The target was the DUF1566 domain-containing protein from Parabacteroides distasonis.

Target sequence: MGGGKIDYDKYPNGVYILHVNGKLYTRAEWNAAWNDSAVGVALKTDNCRFVIAPEGLDEDNLPWSKYGAYEEVPGVTTTTEETIAIDDYKGEANTAAIVSHYGAGTDYAVGWCANYTFKNGAKGYLGACGEWLEAFNNKAEIDACMNLITGGIAIKAPYYYSSTQYDFYSAWGLTWSRKDVYANSKSIGFYVRPFAPLE

Starting nanobody, numbered sequentially along the chain: QVQLQESGGGLVQAGGSLRLSCAASGSDISQNPMGWYRQAPGKQREFVAISLGDRTKYAGSVKGRFTISRDNAKNTVYLQMNSLEPEDTAVYYCNVEYYFRQYWGQGTQVTVSA

Predicted structure:
Amino acid sequence: MGGGKIDYDKYPNGVYILHVNGKLYTRAEWNAAWNDSAVGVALKTDNCRFVIAPEGLDEDNLPWSKYGAYEEVPGVTTTTEETIAIDDYKGEANTAAIVSHYGAGTDYAVGWCANYTFKNGAKGYLGACGEWLEAFNNKAEIDACMNLITGGIAIKAPYYYSSTQYDFYSAWGLTWSRKDVYANSKSIGFYVRPFAPLE
Amino acid sequence: QVQLQESGGGLVQAGGSLRLSCAASGSDISQNPMGWYRQAPGKQREFVAISLGDRTKYAGSVKGRFTISRDNAKNTVYLQMNSLEPEDTAVYYCNVEYYFRQYWGQGTQVTVSA
Repeated sequence: MGGGKIDYDKYPNGVYILHVNGKLYTRAEWNAAWNDSAVGVALKTDNCRFVIAPEGLDEDNLPWSKYGAYEEVPGVTTTTEETIAIDDYKGEANTAAIVSHYGAGTDYAVGWCANYTFKNGAKGYLGACGEWLEAFNNKAEIDACMNLITGGIAIKAPYYYSSTQYDFYSAWGLTWSRKDVYANSKSIGFYVRPFAPLE
Repeated sequence: QVQLQESGGGLVQAGGSLRLSCAASGSDISQNPMGWYRQAPGKQREFVAISLGDRTKYAGSVKGRFTISRDNAKNTVYLQMNSLEPEDTAVYYCNVEYYFRQYWGQGTQVTVSA
């Protein structure tokens, strides 16, 4: 069926589980028999859409930058203003620029996300600050969906990097336990959870 | 494991100066961020200054008055604090970022009297 592409523009805004067949199902529609066929938990809002991986680095952490590298990465949304950072939805583009700068590798948060392969074959990215904030605004339903699917692991506090850069030293991120957006040193390790485009 | 030893705190009159030192041991940290944070009673720990390679970054409240410097041969970072004000009163903590973690000293008290 060569022309059977899913049109995600037709789905209402909300949280879904993405099936490997490409369809989105609400938590109420989801069937436990499909738990092994979940790609992840998808979010669609007016500003963005993406799928969140059902897993990540849950017992380990990675810095934002390559170890020993301390520079402002070009081509990345860069701001010291929270109001601009929370309006950044370009996580995929930011990730590509960061990987172009540092190179491939799973020894840093962005590279790890870019190397992650979802069940549907999509490559991951590190969500931008605005994408993470949209996810947080839907935290309860996202957490509930993560609890249903095979291999689903709760997104954990205390802090996740975004792909939004602050300056040569820091990058933006947020806590999942409360709505708290701030920048941290690029050289400190934090938990990592990949996103992928919903296309 | 990285260990940090701070020294140089004390009591000083407003307008005075102090120089804090922080020696690191246990690993070569010459290429790692080292710096200073401070915590006044009842407040959160706040950033003061960081030294990273030949670059430095300061909190706005101390810029122009405090100078961070580094002696990599001694694995030591210094904070020269000039034009001290009572609001600078705090416990000052040395910090290093090493293999994805922050390591802290025990802190040294700085008290600035009017």

Every structure and verdict here came from computation, and none from measurement.

## Step 1: Substitutions in all three CDRs

What N32→G, R55→D, K57→R and F100→Y did to predicted binding was weaken it greatly. In the starting binder, N32 hydrogen-bonded to target Y67, R55 lay against target F168, and K57 formed a salt bridge with target D167. Binder F100 rested on target P63 and Y67, with a backbone-to-backbone hydrogen bond to target G189.

The variant could not be placed reliably. An aspartate at 55 may have been unwelcome near the target's acidic D167, but its effect was not isolated. The starting design remained the template.

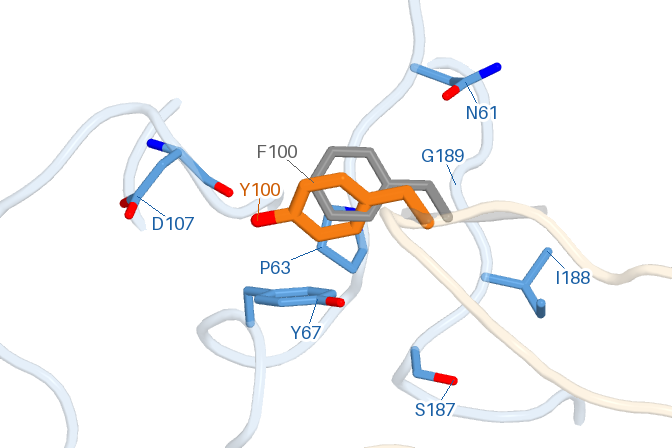
F100→Y overlaid on the template's pose near target P63, Y67 and G189, with the old side chain gray, the new one orange and target residues blue. Dashes in these pictures mark polar contacts in a single prediction; the text follows the consensus of the predictions, so the two can differ.

## Step 2: Positions 52, 99 and 101

With L52→R, Y99→F and R101→E, the binder was predicted to bind much less tightly. Binder L52 had touched target Y70, and Y99 had touched target Y67, while R101 only grazed target I188. No dependable pose emerged. Replacing a hydrophobic contact with a long, charged arginine at 52 was one possible cause.

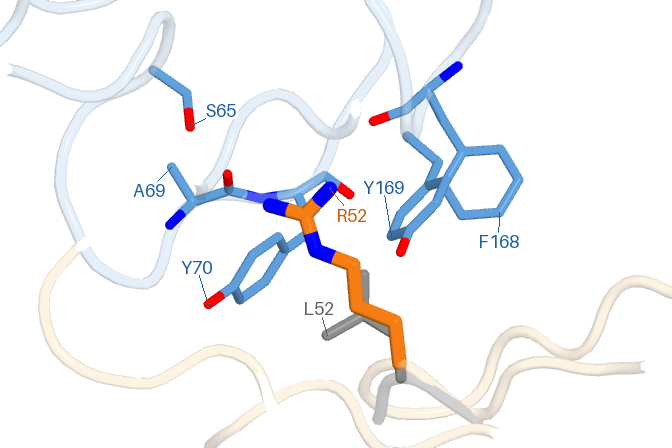
L52→R overlaid on the template's pose beside target Y70, F168 and Y169.

## Step 3: Three conservative substitutions

When L52→I, K57→R and F100→Y were introduced, the computed verdict for binding was improvement. Binder I52 kept the contact with target Y70 and also reached target F168 and Y169. Binder R57 retained the salt bridge, lay along target Y166 through Y169, and hydrogen-bonded to target S170. Binder Y100 made the same contacts as phenylalanine, while P33 lost touch with target Y169.

Arginine's flat, hydrogen-donating end plausibly suited this mix of rings and polar groups, though no substitution could be credited alone. Two had also appeared in step 1, pointing suspicion there toward N32→G or R55→D. This variant became the template.

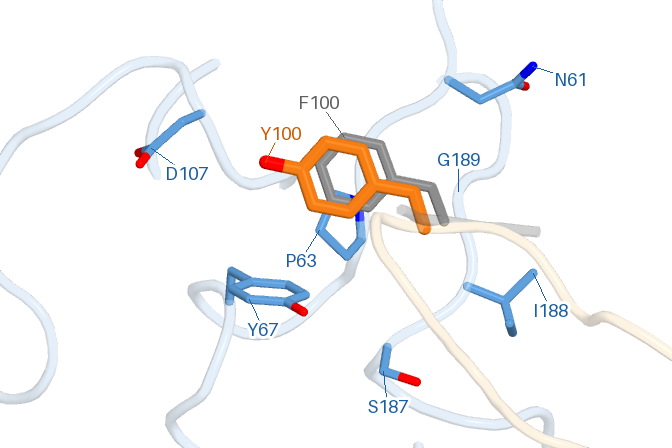
F100→Y with target P63, Y67 and G189.

## Step 4: Position 33

What P33→A did to modelled binding was strengthen it. Alanine sat against target Y70 as proline had, and binder E97 gained a hydrogen bond to that tyrosine. Binder N32 lost its bond to target Y67, I52 left target F168, and R57 stopped packing against target D167 while keeping the salt bridge.

Removing the proline ring may have let target Y70 settle closer to the glutamate. The template now carried A33.

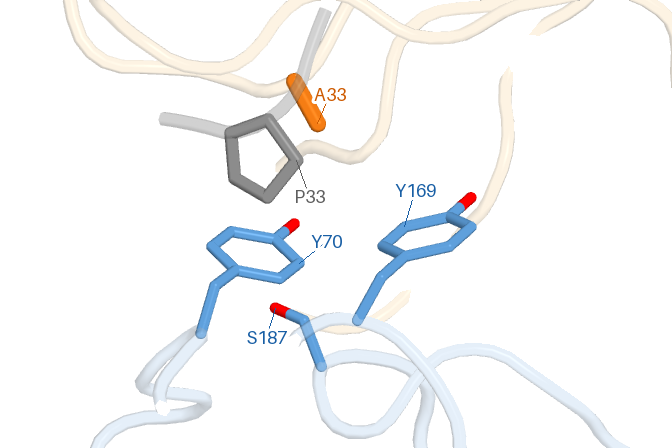
P33→A with target Y70, Y169 and S187.

## Step 5: Positions 33, 50, 56 and 100

With A33→Y, I50→F, T56→I and Y100→F, the modelled binder appeared to hold the target far less tightly. Binder A33 and I50 had met target Y70 and Y169 respectively, and T56 had only brushed target F168. The variant had no trustworthy pose. Because phenylalanine at 100 had earlier made the same contacts as tyrosine, crowding by the new rings at 33 and 50 seemed a likelier cause.

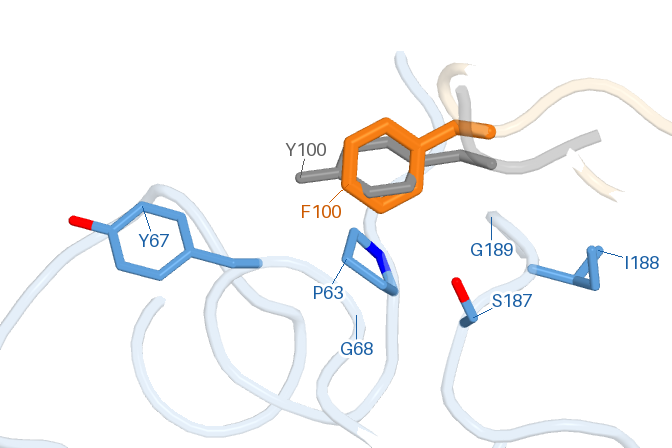
Y100→F overlaid on the template's pose near target P63, Y67 and G189.

## Step 6: Positions 50, 57 and 100

When I50→F, R57→N and Y100→F were introduced, the predicted verdict was severe impairment. The new contacts could not be established. Asparagine lacked the charge for binder R57's salt bridge to target D167, and phenylalanine at 50 may again have crowded target Y169. Either could have contributed.

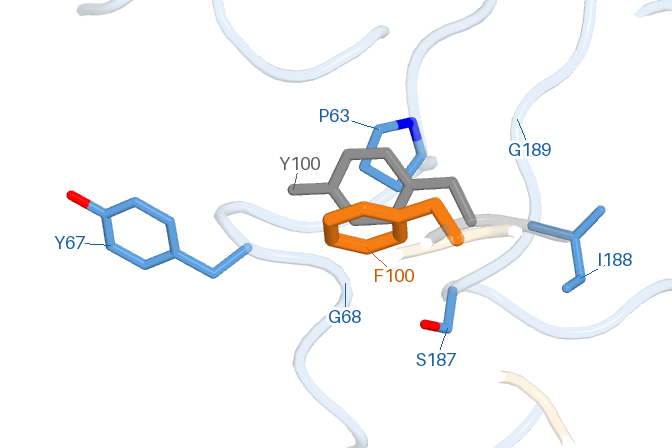
Y100→F overlaid on the template's pose beside target P63, Y67 and I188.

## Step 7: Position 102

What Q102→R did to predicted binding was weaken it sharply. Binder Q102 had leaned on target I188, and with arginine there the complex had no convincing arrangement. The substitution added length and positive charge, but the contacts did not explain so large a loss. The template from step 4 stayed.

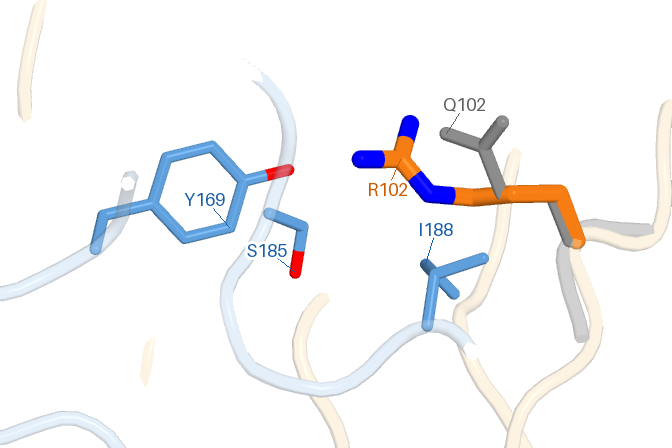
Q102→R overlaid on the template's pose near target Y169, S185 and I188.

## Step 8: Positions 50, 57, 97 and 100

With I50→F, R57→T, E97→W and Y100→M, the binder was expected to bind much less tightly. Binder E97 had hydrogen-bonded to target Y70, Y169 and S185, a network that tryptophan was unlikely to reproduce. Threonine at 57 removed the charge facing target D167, and methionine at 100 removed the ring against target P63 and Y67. With four changes and no reliable pose, the causes could not be separated.

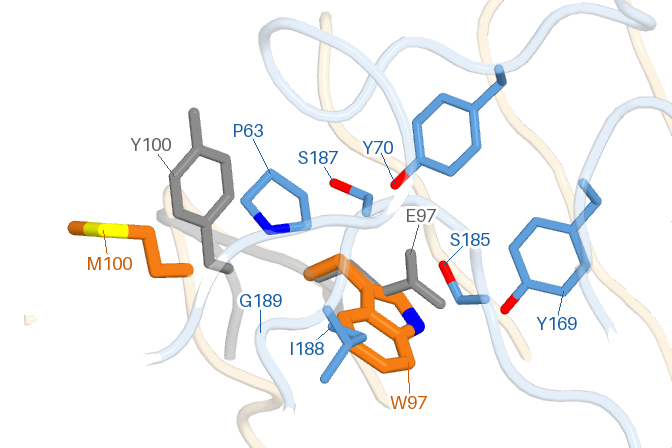
E97→W and Y100→M overlaid on the template's pose among target P63, Y70, Y169 and S185.

## Step 9: Four substitutions in CDR2

When I50→P, I52→Y, T56→I and R57→N went in, the computed verdict was heavy impairment. Both binder isoleucines had contacted target Y169, and R57 had paired with target D167. The variant's placement was uncertain. Proline may have distorted the binder's strand, tyrosine may have been too bulky, and asparagine could not preserve the salt bridge.

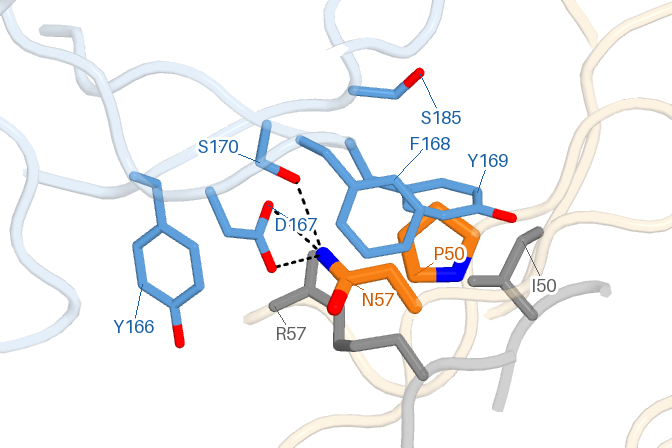
R57→N and I50→P with target Y166 through S170.

## Step 10: Positions 29, 50, 98 and 102

What I29→L, I50→V, Y98→E and Q102→R did to predicted binding was strengthen it. The smaller binder V50 still reached target Y169, and R102 kept the contact with target I188 while adding a hydrogen bond to target N184. Binder positions 29 and 98 had no consistent target contact before or after.

Since Q102→R alone had been strongly disfavored in step 7, its effect apparently depended on its companions. They may have shifted the loops or offset its charge, but the contacts did not settle this. All four entered the template.

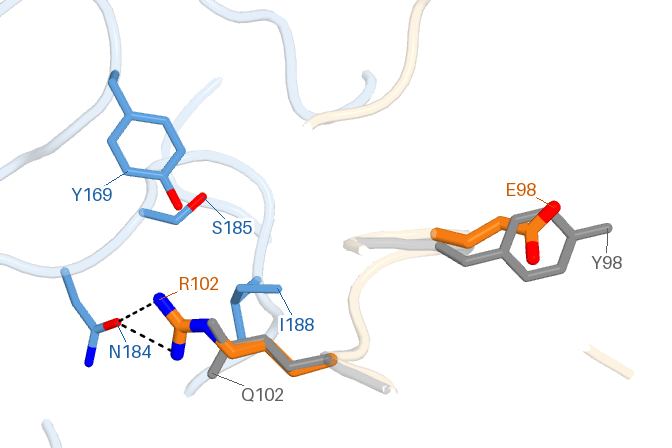
Q102→R and Y98→E with target Y169, N184, S185 and I188.

## Step 11: Positions 31, 52, 55 and 101

With Q31→N, I52→L, R55→E and R101→Q, the binder appeared far weaker in the prediction. In the template, R55 hydrogen-bonded to the backbone of target Y70 and rested on target F168, whereas Q31 and R101 made only glancing contact. No clear pose was found. Leucine at 52 had been accommodated at the start, so the charge reversal at 55 was the main suspect, echoing step 1.

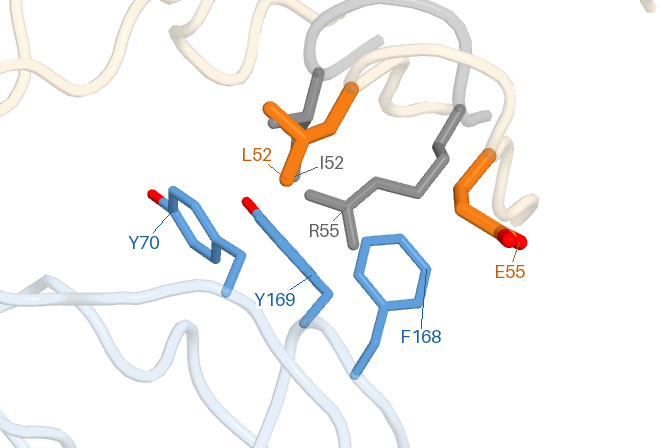
I52→L and R55→E with target Y70, F168 and Y169.

## Step 12: Three returns to starting residues

When V50→I, R57→K and R102→Q were introduced, the modelled verdict was a large impairment. Binder I50 still met target Y169. Binder K57 kept the salt bridge to target D167 and the hydrogen bond to target S170, but lost both packing and hydrogen bonding with target Y166. Binder Q102 touched target I188 without bonding to target N184.

The arginines' extra reach may therefore have mattered, although the change at 50 could have contributed too.

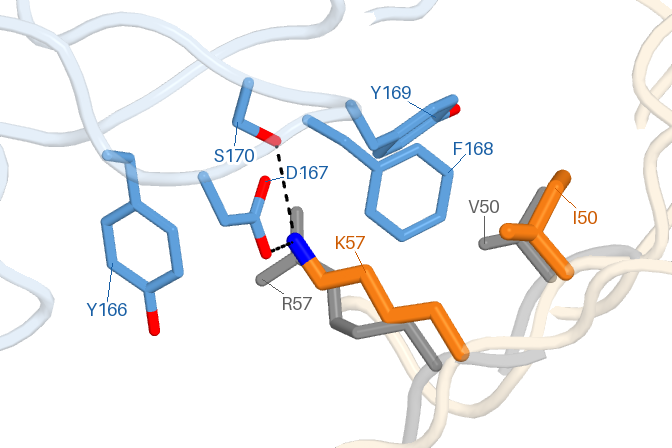
R57→K and V50→I with target Y166 through S170.

## Step 13: Positions 52, 57, 97 and 102

What I52→L, R57→I, E97→L and R102→S did to computed binding was weaken it drastically. The variant found no settled position. Hydrocarbon side chains at 57 and 97 could supply neither the salt bridge to target D167 nor the hydrogen bonds to the nearby target tyrosines and serines. Serine at 102 was probably too short to reach target N184.

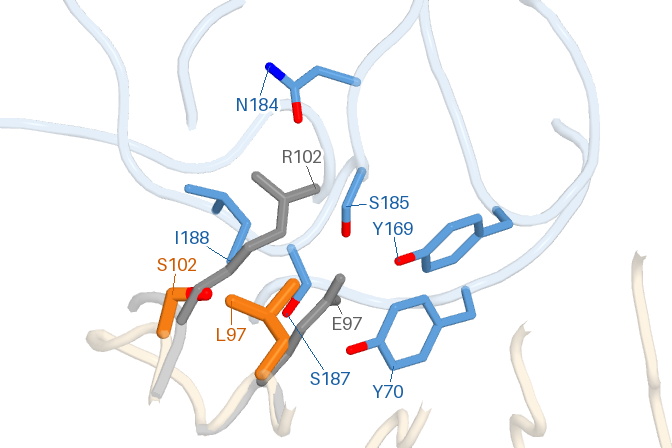
E97→L and R102→S overlaid on the template's pose near target Y70, Y169, N184 and S185.

## Step 14: Three arginines

With R55→T, R57→G and R101→L, the binder was predicted to hold on far less tightly. Binder R55 and R57 had both lain against target F168 while making polar bonds, and R101 had been peripheral. No pose could be trusted, but losing the two CDR2 arginines seemed the likeliest explanation.

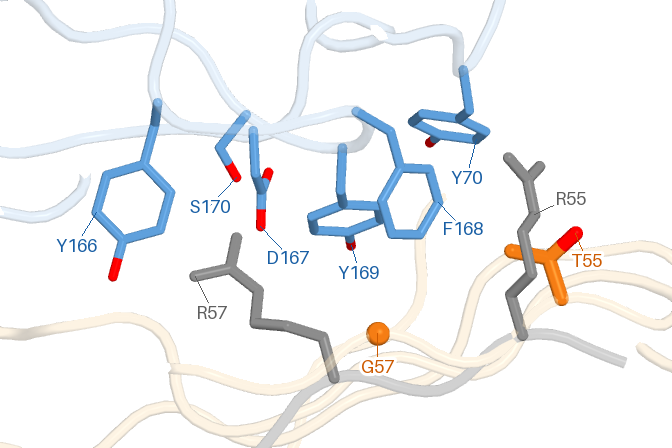
R57→G and R55→T with target Y70, Y166, D167 and F168.

## Step 15: Position 50

When V50→W was introduced, the predicted verdict was major impairment. Valine had fitted against target Y169, while the tryptophan variant could not be positioned with confidence. This single change suggested little room for a large ring, consistent with every variant that carried F50.

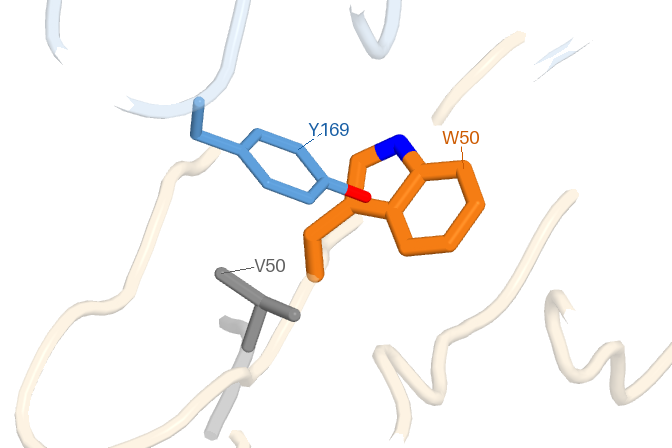
V50→W beside target Y169.

## The resulting design

The template from step 10 was the best overall, with predicted binding far better than at the start. It carried I29→L, P33→A, I50→V, L52→I, K57→R, Y98→E, F100→Y and Q102→R.

Final sequence: QVQLQESGGGLVQAGGSLRLSCAASGSDLSQNAMGWYRQAPGKQREFVAVSIGDRTRYAGSVKGRFTISRDNAKNTVYLQMNSLEPEDTAVYYCNVEEYYRRYWGQGTQVTVSA

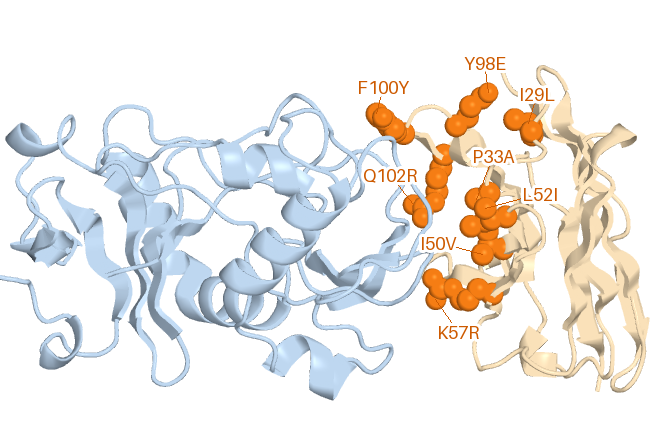
The whole final complex, with the target pale blue, the binder pale orange and side chains that differ from the start as orange spheres.

## What the predictions favored

The predictions favored compact hydrophobic side chains, binder A33, V50 and I52, against target Y70 and Y169, with binder E97 hydrogen-bonding to both tyrosines and to target S185. Long, positive side chains suited CDR2: binder R55 reached target F168 and the target Y70 backbone, while R57 engaged target Y166, D167, F168 and S170. An aromatic residue at binder 100 covered target P63 and Y67, its backbone paired with target G189. Binder R102 met target N184 and I188, but was favored only alongside L29, V50 and E98.

The clearest thing to avoid was a large ring at binder 50. Acidic residues at 55, replacements for R57 and hydrophobic residues at 97 were also disfavored, although each was tried only in combination with other substitutions.